Scientist: Which surface of the target does the binder cover?

Colleague: A helix rich in arginine and lysine, the strands and loops beside it, and part of a long, more distant helix. All structures and binding outcomes here are computed, not measured.

Scientist: The target is the regulatory protein MerR from Caldicellulosiruptor bescii: MKNIQQLCDELGISRTTVYKYIRRLGIEVKKEGNIAFINDDDIEKIKEALSTASTNSLHTDYKLEYIQSLQQQIETLQKQVDFLKEQLRAKDEQIAKLIQTNQNFQVLLKEKEEQIYQLEGQKQKGSFLKKLFGR

The starting design, our first baseline, is an 88-residue minibinder: SPGLVDDGLAILEFVVQVGEGSEDARLAAEDLREEVQNAVDNASESERALLRSNLRFIKLSAQDMERKGGPNSILDEIIQIIDDALAQ

What happens when the binder takes p.Leu60Ser and p.Ser61Gln in helix 3?

Colleague: Predicted binding is stronger, so this variant becomes the baseline. Leu60 only grazed target Gln80, whereas Ser60 rests against target Phe83. Position 61 makes no lasting contact either way. Binder Asn54 and Phe57 also gain contacts with target Gln80, suggesting that the helix seats better.

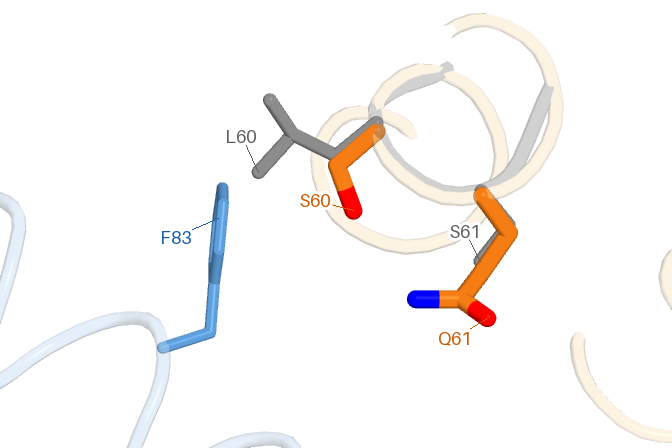
The site of p.Leu60Ser and p.Ser61Gln with target Phe83, showing old side chains in gray, new ones in orange and target residues in blue. These views use one predicted model apiece and draw its polar contacts as dashes; a bond that most other predictions lack is treated as absent in the text.

Scientist: And p.Glu13Gln with p.Gln17Asp, in helix 1?

Colleague: That variant comes out far behind in the prediction, with no reliable placement. Neutral glutamine cannot keep Glu13's salt bridge to target Arg23, and aspartate may be too short for Gln17's hydrogen bond to the backbone of target Val29.

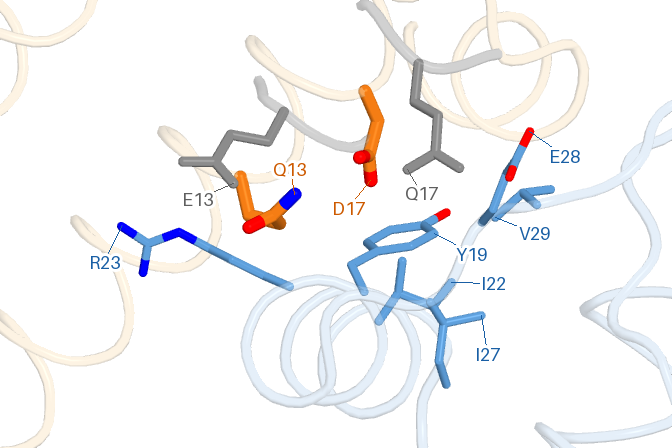
Changes p.Glu13Gln and p.Gln17Asp overlaid on the baseline pose, near target Arg23 and Val29.

Scientist: What about p.Val5Leu and p.Ala10Gln?

Colleague: Predicted binding is much weaker, and the pose is uncertain. Val5 is peripheral, but Ala10 sits against target Tyr19 and Lys20, where glutamine may not fit.

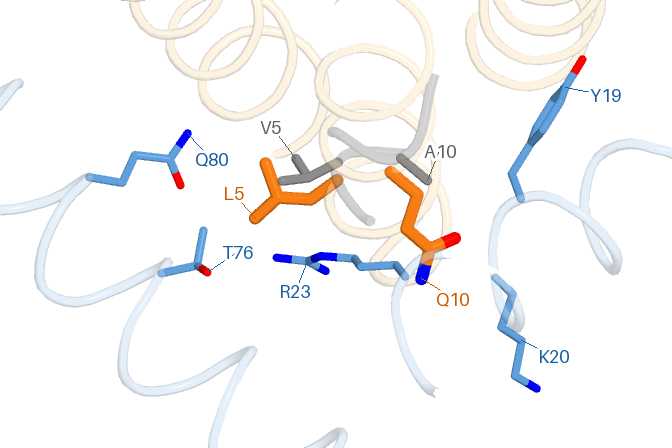
Changes p.Val5Leu and p.Ala10Gln, with target Tyr19, Lys20, Thr76 and Gln80.

Scientist: How does p.Leu9Ile fare with p.Asp31Tyr?

Colleague: The pair is predicted to be strongly deleterious, leaving no dependable pose. Leu9 lay against target Arg23. Asp31, in helix 2, formed a salt bridge with target Arg15 and a hydrogen bond with Tyr19, a dual role that bulky, uncharged tyrosine probably cannot fill.

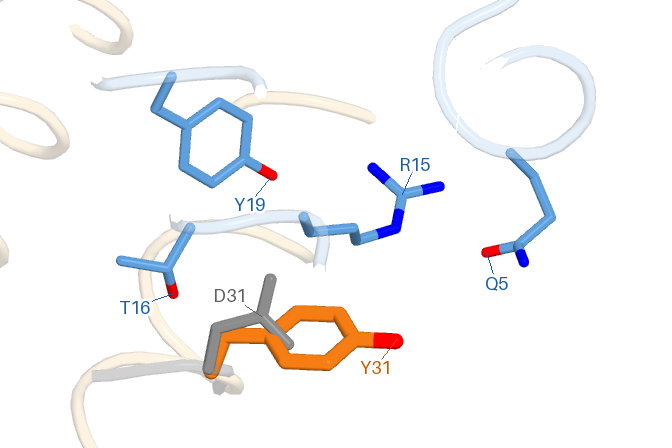
Change p.Asp31Tyr beside target Arg15, Thr16 and Tyr19.

Scientist: Suppose helix 2 takes p.Glu23Tyr and p.Glu35Ser.

Colleague: The binder is far less likely to bind, by the model, which cannot place it confidently. Glu23 made a backbone-to-backbone hydrogen bond with target Asn34, and Glu35 only brushed target Thr16. Those contacts leave the drop unexplained.

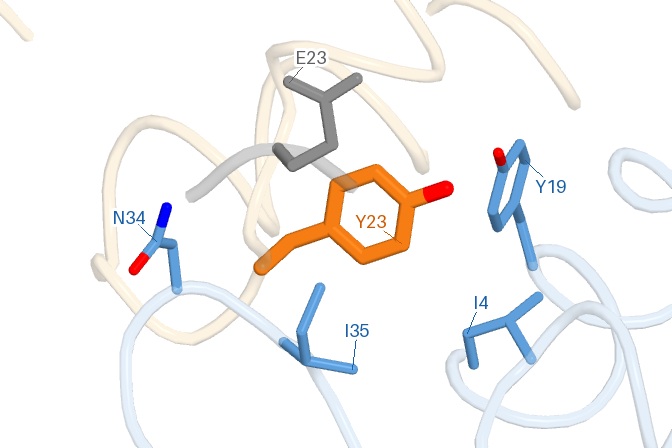
Change p.Glu23Tyr overlaid on the baseline pose, near target Asn34 and Ile35.

Scientist: What do p.Asp7Gln and p.Val18Met do?

Colleague: The modelled interface deteriorates. Met18 extends valine's packing on target Val29 to Lys31 and Ala36, but Gln7 gives up the salt bridge to target Lys20, and binder Ser22 loses its hydrogen bond to target Asn34. The polar losses may outweigh the packing.

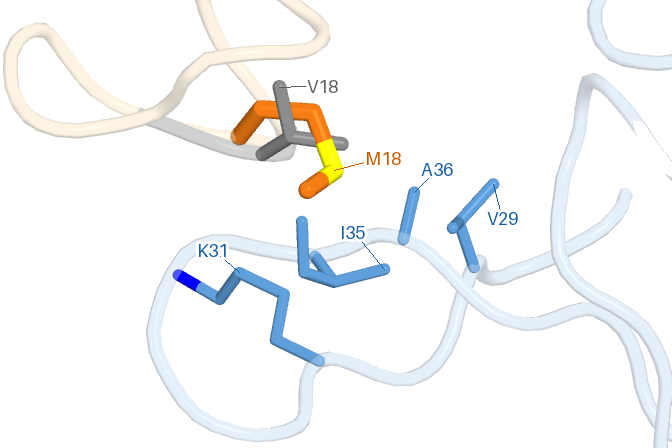
Change p.Val18Met among target Val29, Lys31 and Ala36.

Scientist: And p.Gln17Asp paired with p.Ser60Ile?

Colleague: It comes out behind in the prediction. The pose shifts, Asp17 loses glutamine's hydrogen bond to target Val29, and Ile60 loses serine's contact with target Phe83. Binder Asn54 and Phe57 also leave target Gln80. Either change could be responsible.

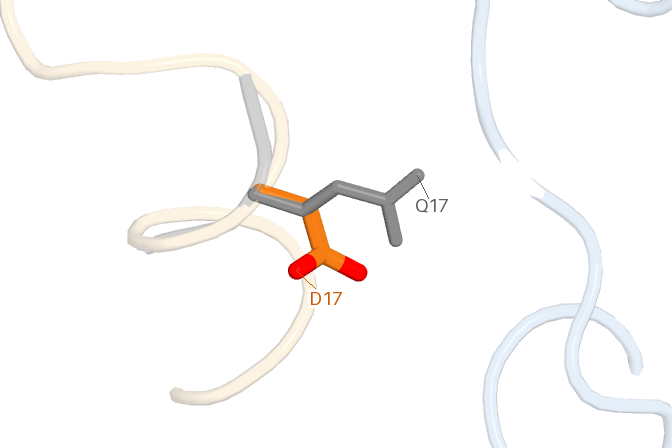
Change p.Gln17Asp with the old binder overlaid on the new pose, and no target residue near enough to draw.

Scientist: What of p.Pro2Val, in the opening loop, with p.Ala10Glu?

Colleague: Predicted binding is far weaker. Val2 merely skims target Leu77, where proline had no stable contact. Glu10 keeps alanine's contacts and adds target Arg23, but binder Asp7 loses its salt bridge and Leu9 its packing. The longer side chain may displace its neighbours.

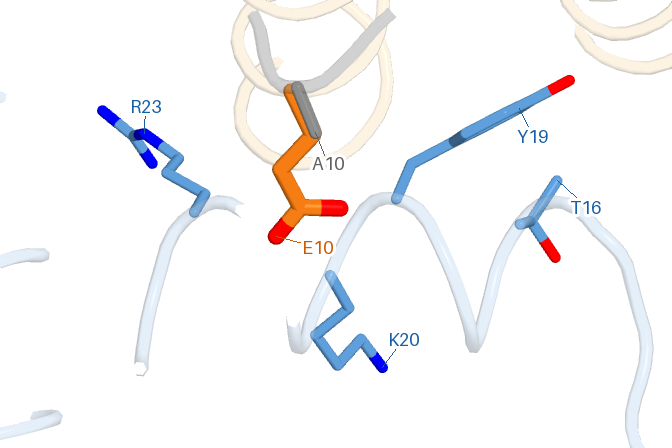
Change p.Ala10Glu with target Tyr19, Lys20 and Arg23.

Scientist: How about p.Glu23Asp and p.Asp31Asn?

Colleague: The modelled interface deteriorates sharply. Asp23 keeps the backbone bond to target Asn34 and adds packing. Asn31, however, loses both the salt bridge to target Arg15 and the hydrogen bond to Tyr19. Asparagine is about aspartate's size, which suggests that charge matters here.

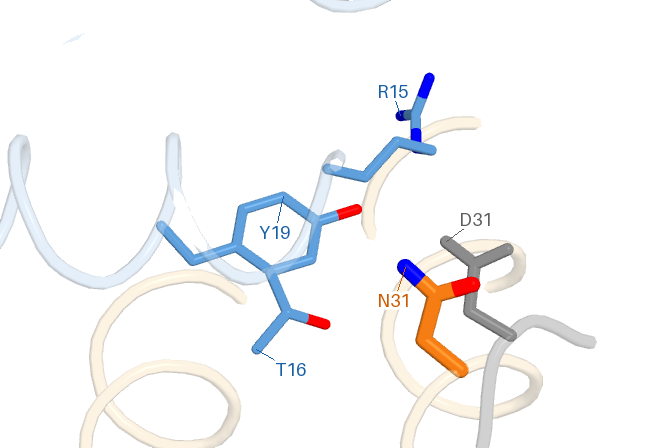
Change p.Asp31Asn facing target Arg15, Thr16 and Tyr19.

Scientist: What follows from p.Asp7Arg and p.Asp24Trp?

Colleague: The variant falls far behind in the prediction, without a trustworthy pose. Arginine would face target Lys20 with a like charge. Tryptophan may be too large where Asp24 nestled against target Ala36 and hydrogen-bonded to its backbone.

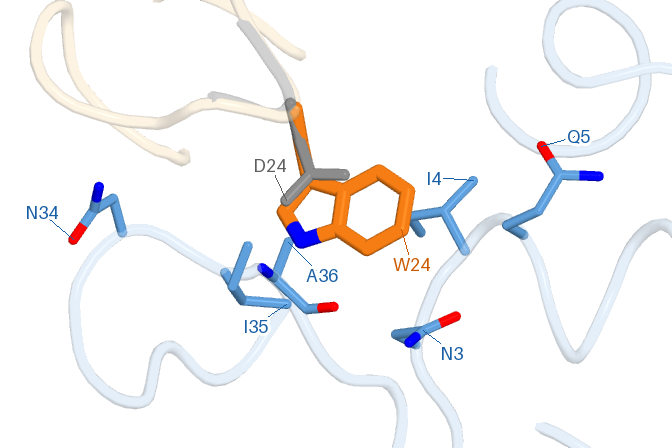
Change p.Asp24Trp overlaid on the baseline pose, near target Ile4 and Ala36.

Scientist: And p.Asp7Lys with p.Leu27Phe?

Colleague: They are predicted to be highly deleterious, and no clear pose emerges. Lysine again replaces attraction to target Lys20 with probable repulsion. Leu27 only lightly touched target Arg15 and Tyr19, though phenylalanine could crowd them.

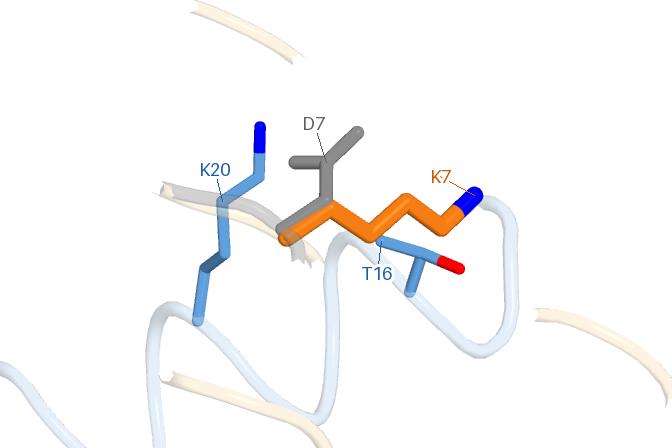
Change p.Asp7Lys overlaid on the baseline pose, beside target Thr16 and Lys20.

Scientist: What about p.Glu23Gly with p.Arg56Tyr, in helix 3?

Colleague: By the model, binding is much less likely, and the placement is unresolved. Flexible glycine may loosen the backbone that pairs with target Asn34, while tyrosine may disturb the contact Arg56 had with target Phe83.

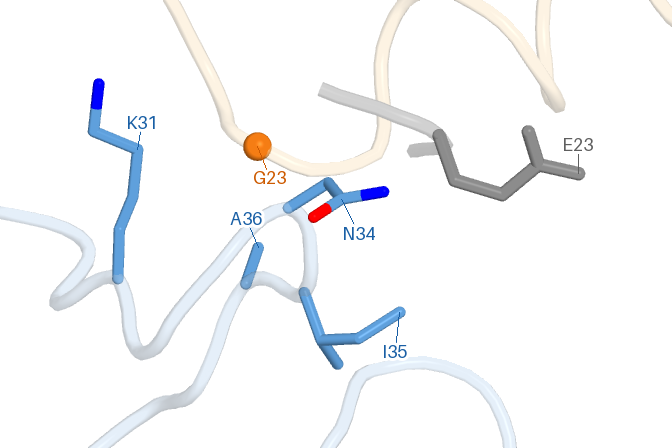
Change p.Glu23Gly overlaid on the baseline pose, near target Lys31 and Asn34.

Scientist: How do p.Asp6Glu and p.Gly21Glu fare?

Colleague: The variant comes out ahead in the prediction and becomes the baseline. Glu6 lies against target Lys20, which aspartate scarcely reached, and binder Phe14 gains contact with target Val29. Loop position 21 still only grazes target Asn34. A longer acidic side chain plausibly suits the basic helix, though neither change is isolated.

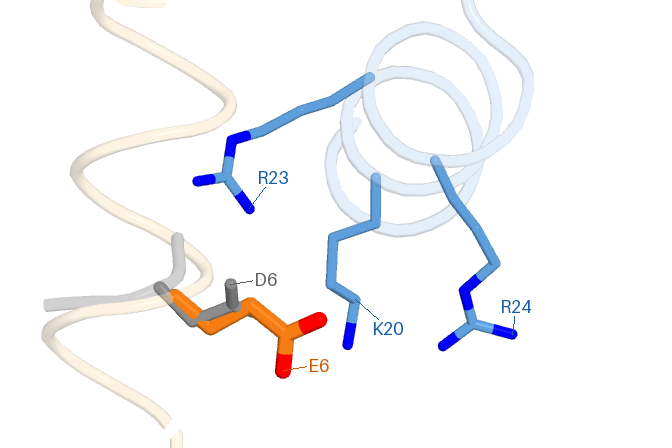
Change p.Asp6Glu with target Lys20, Arg23 and Arg24.

Scientist: And p.Val18Ile with p.Asp31Glu?

Colleague: Predicted binding is much weaker. Ile18 moves its packing from target Val29 to Lys31 and Ala36. Glu31 hydrogen-bonds to target Thr16 but loses aspartate's bonds to Arg15 and Tyr19, although binder Asp24 now pairs with that arginine. Length seems to matter at position 31 as well as charge.

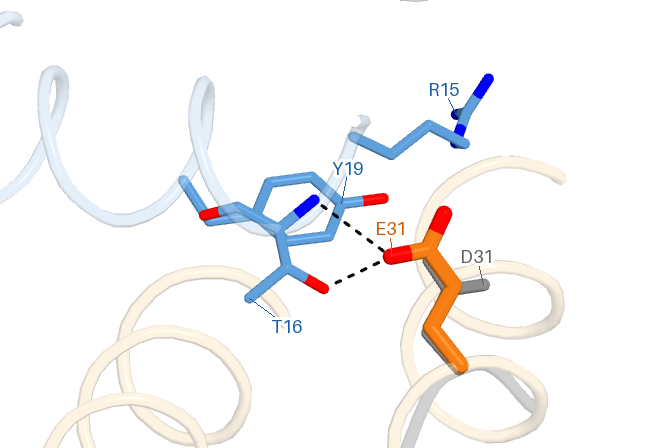
Change p.Asp31Glu with target Arg15, Thr16 and Tyr19.

Scientist: What happens with p.Ala10Trp and p.Asp24Met?

Colleague: The binder is far less likely to bind, by the model, and has no convincing pose. Tryptophan probably overfills alanine's space by target Tyr19 and Lys20, and methionine is poorly suited to replace Asp24's hydrogen bond to target Ala36.

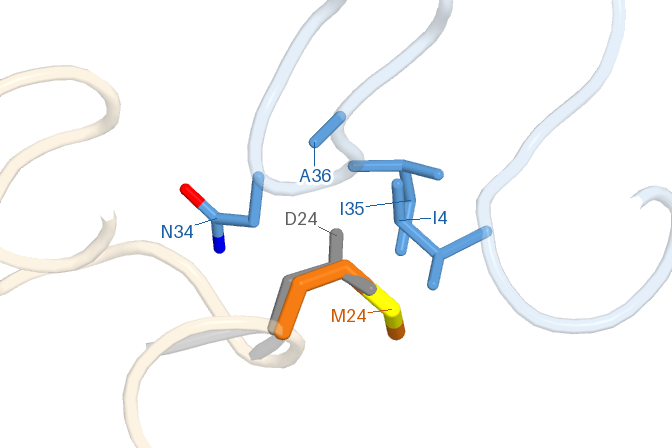
Change p.Asp24Met overlaid on the baseline pose, near target Ile35 and Ala36.

Scientist: What about p.Leu32Ala and p.Asn38Arg, in helix 2?

Colleague: The modelled interface improves, and both enter the baseline. Neither position contacts the target consistently, before or after. Binder Glu35 gains a hydrogen bond to target Thr16, while Phe14 loses contact with target Val29. Any benefit is presumably indirect, perhaps through how the helix sits.

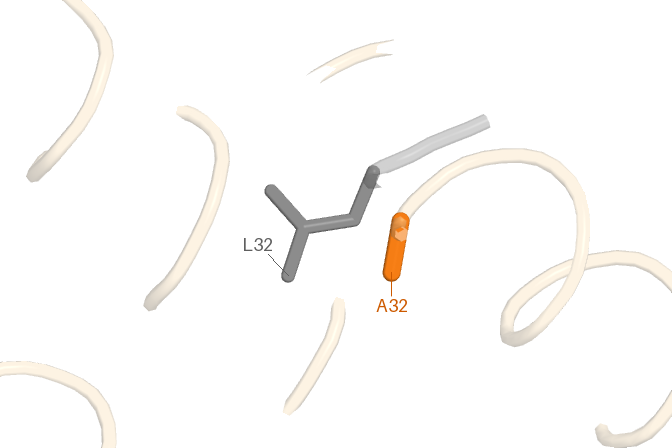
Change p.Leu32Ala, with no target residue near enough to draw.

Scientist: And p.Ala10Ile with p.Asn54Asp?

Colleague: The pair is predicted to be strongly deleterious. The pose shifts: Ile10 adds contacts with target Arg23 and Tyr62, and position 54 trades its hydrogen bond to target Gln80 for one to Tyr66. Binder Glu6 loses target Lys20 and the baseline's salt bridge to Arg24. Extra bulk at position 10 may again unseat helix 1.

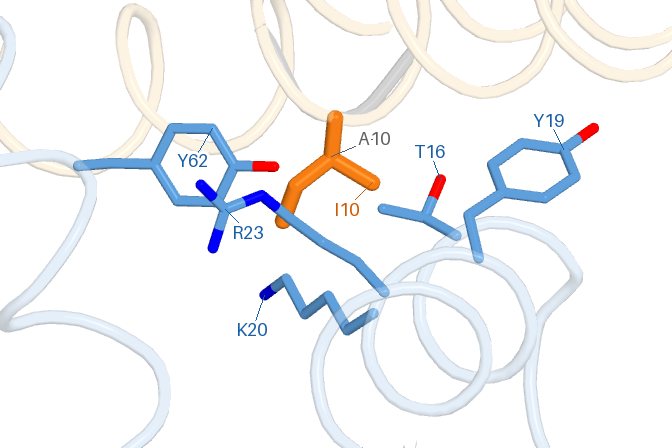
Change p.Ala10Ile with the old binder overlaid on the new pose, near target Tyr19, Lys20, Arg23 and Tyr62.

Scientist: Which design is best overall?

Colleague: The one carrying p.Asp6Glu, p.Gly21Glu, p.Leu32Ala, p.Asn38Arg, p.Leu60Ser and p.Ser61Gln. Its predicted binding is far stronger than the starting design's, with a confidently modelled interface.

Its sequence is: SPGLVEDGLAILEFVVQVGEESEDARLAAEDAREEVQRAVDNASESERALLRSNLRFIKSQAQDMERKGGPNSILDEIIQIIDDALAQ

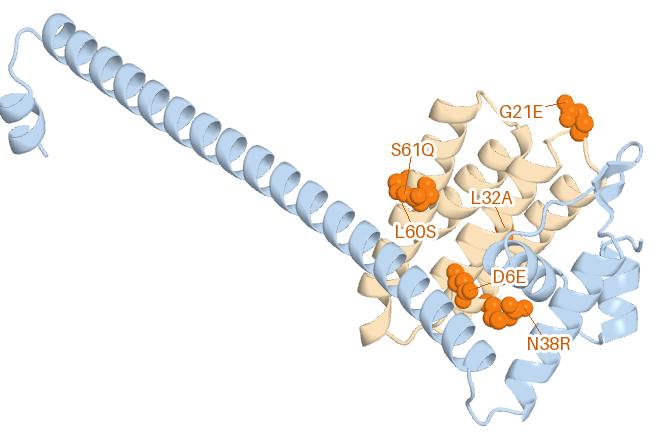
The final complex, with the target pale blue, the binder pale orange and side chains that differ from the start as orange spheres.

Scientist: So what does this target want from a binder?

Colleague: The predictions favor acidic residues facing its basic helix: binder Glu6, Asp7, Glu13 and Asp31 pair with target Arg24, Lys20, Arg23 and Arg15, respectively. Around target Tyr19, they favor a small Ala10 alongside hydrophobic Ile11 and Phe14. Polar Gln17 and Asp24 bond to the target backbone at Val29 and Ala36, while binder Asn54, Phe57 and Ser60 hold the distant helix around target Gln80 and Phe83.

Since the changes come in pairs, individual blame is inferred. Still, the predictions argue against enlarging binder positions 10 or 24, removing or reversing the charge at 7, shortening Gln17, or replacing Glu23 or Asp31, even with close relatives.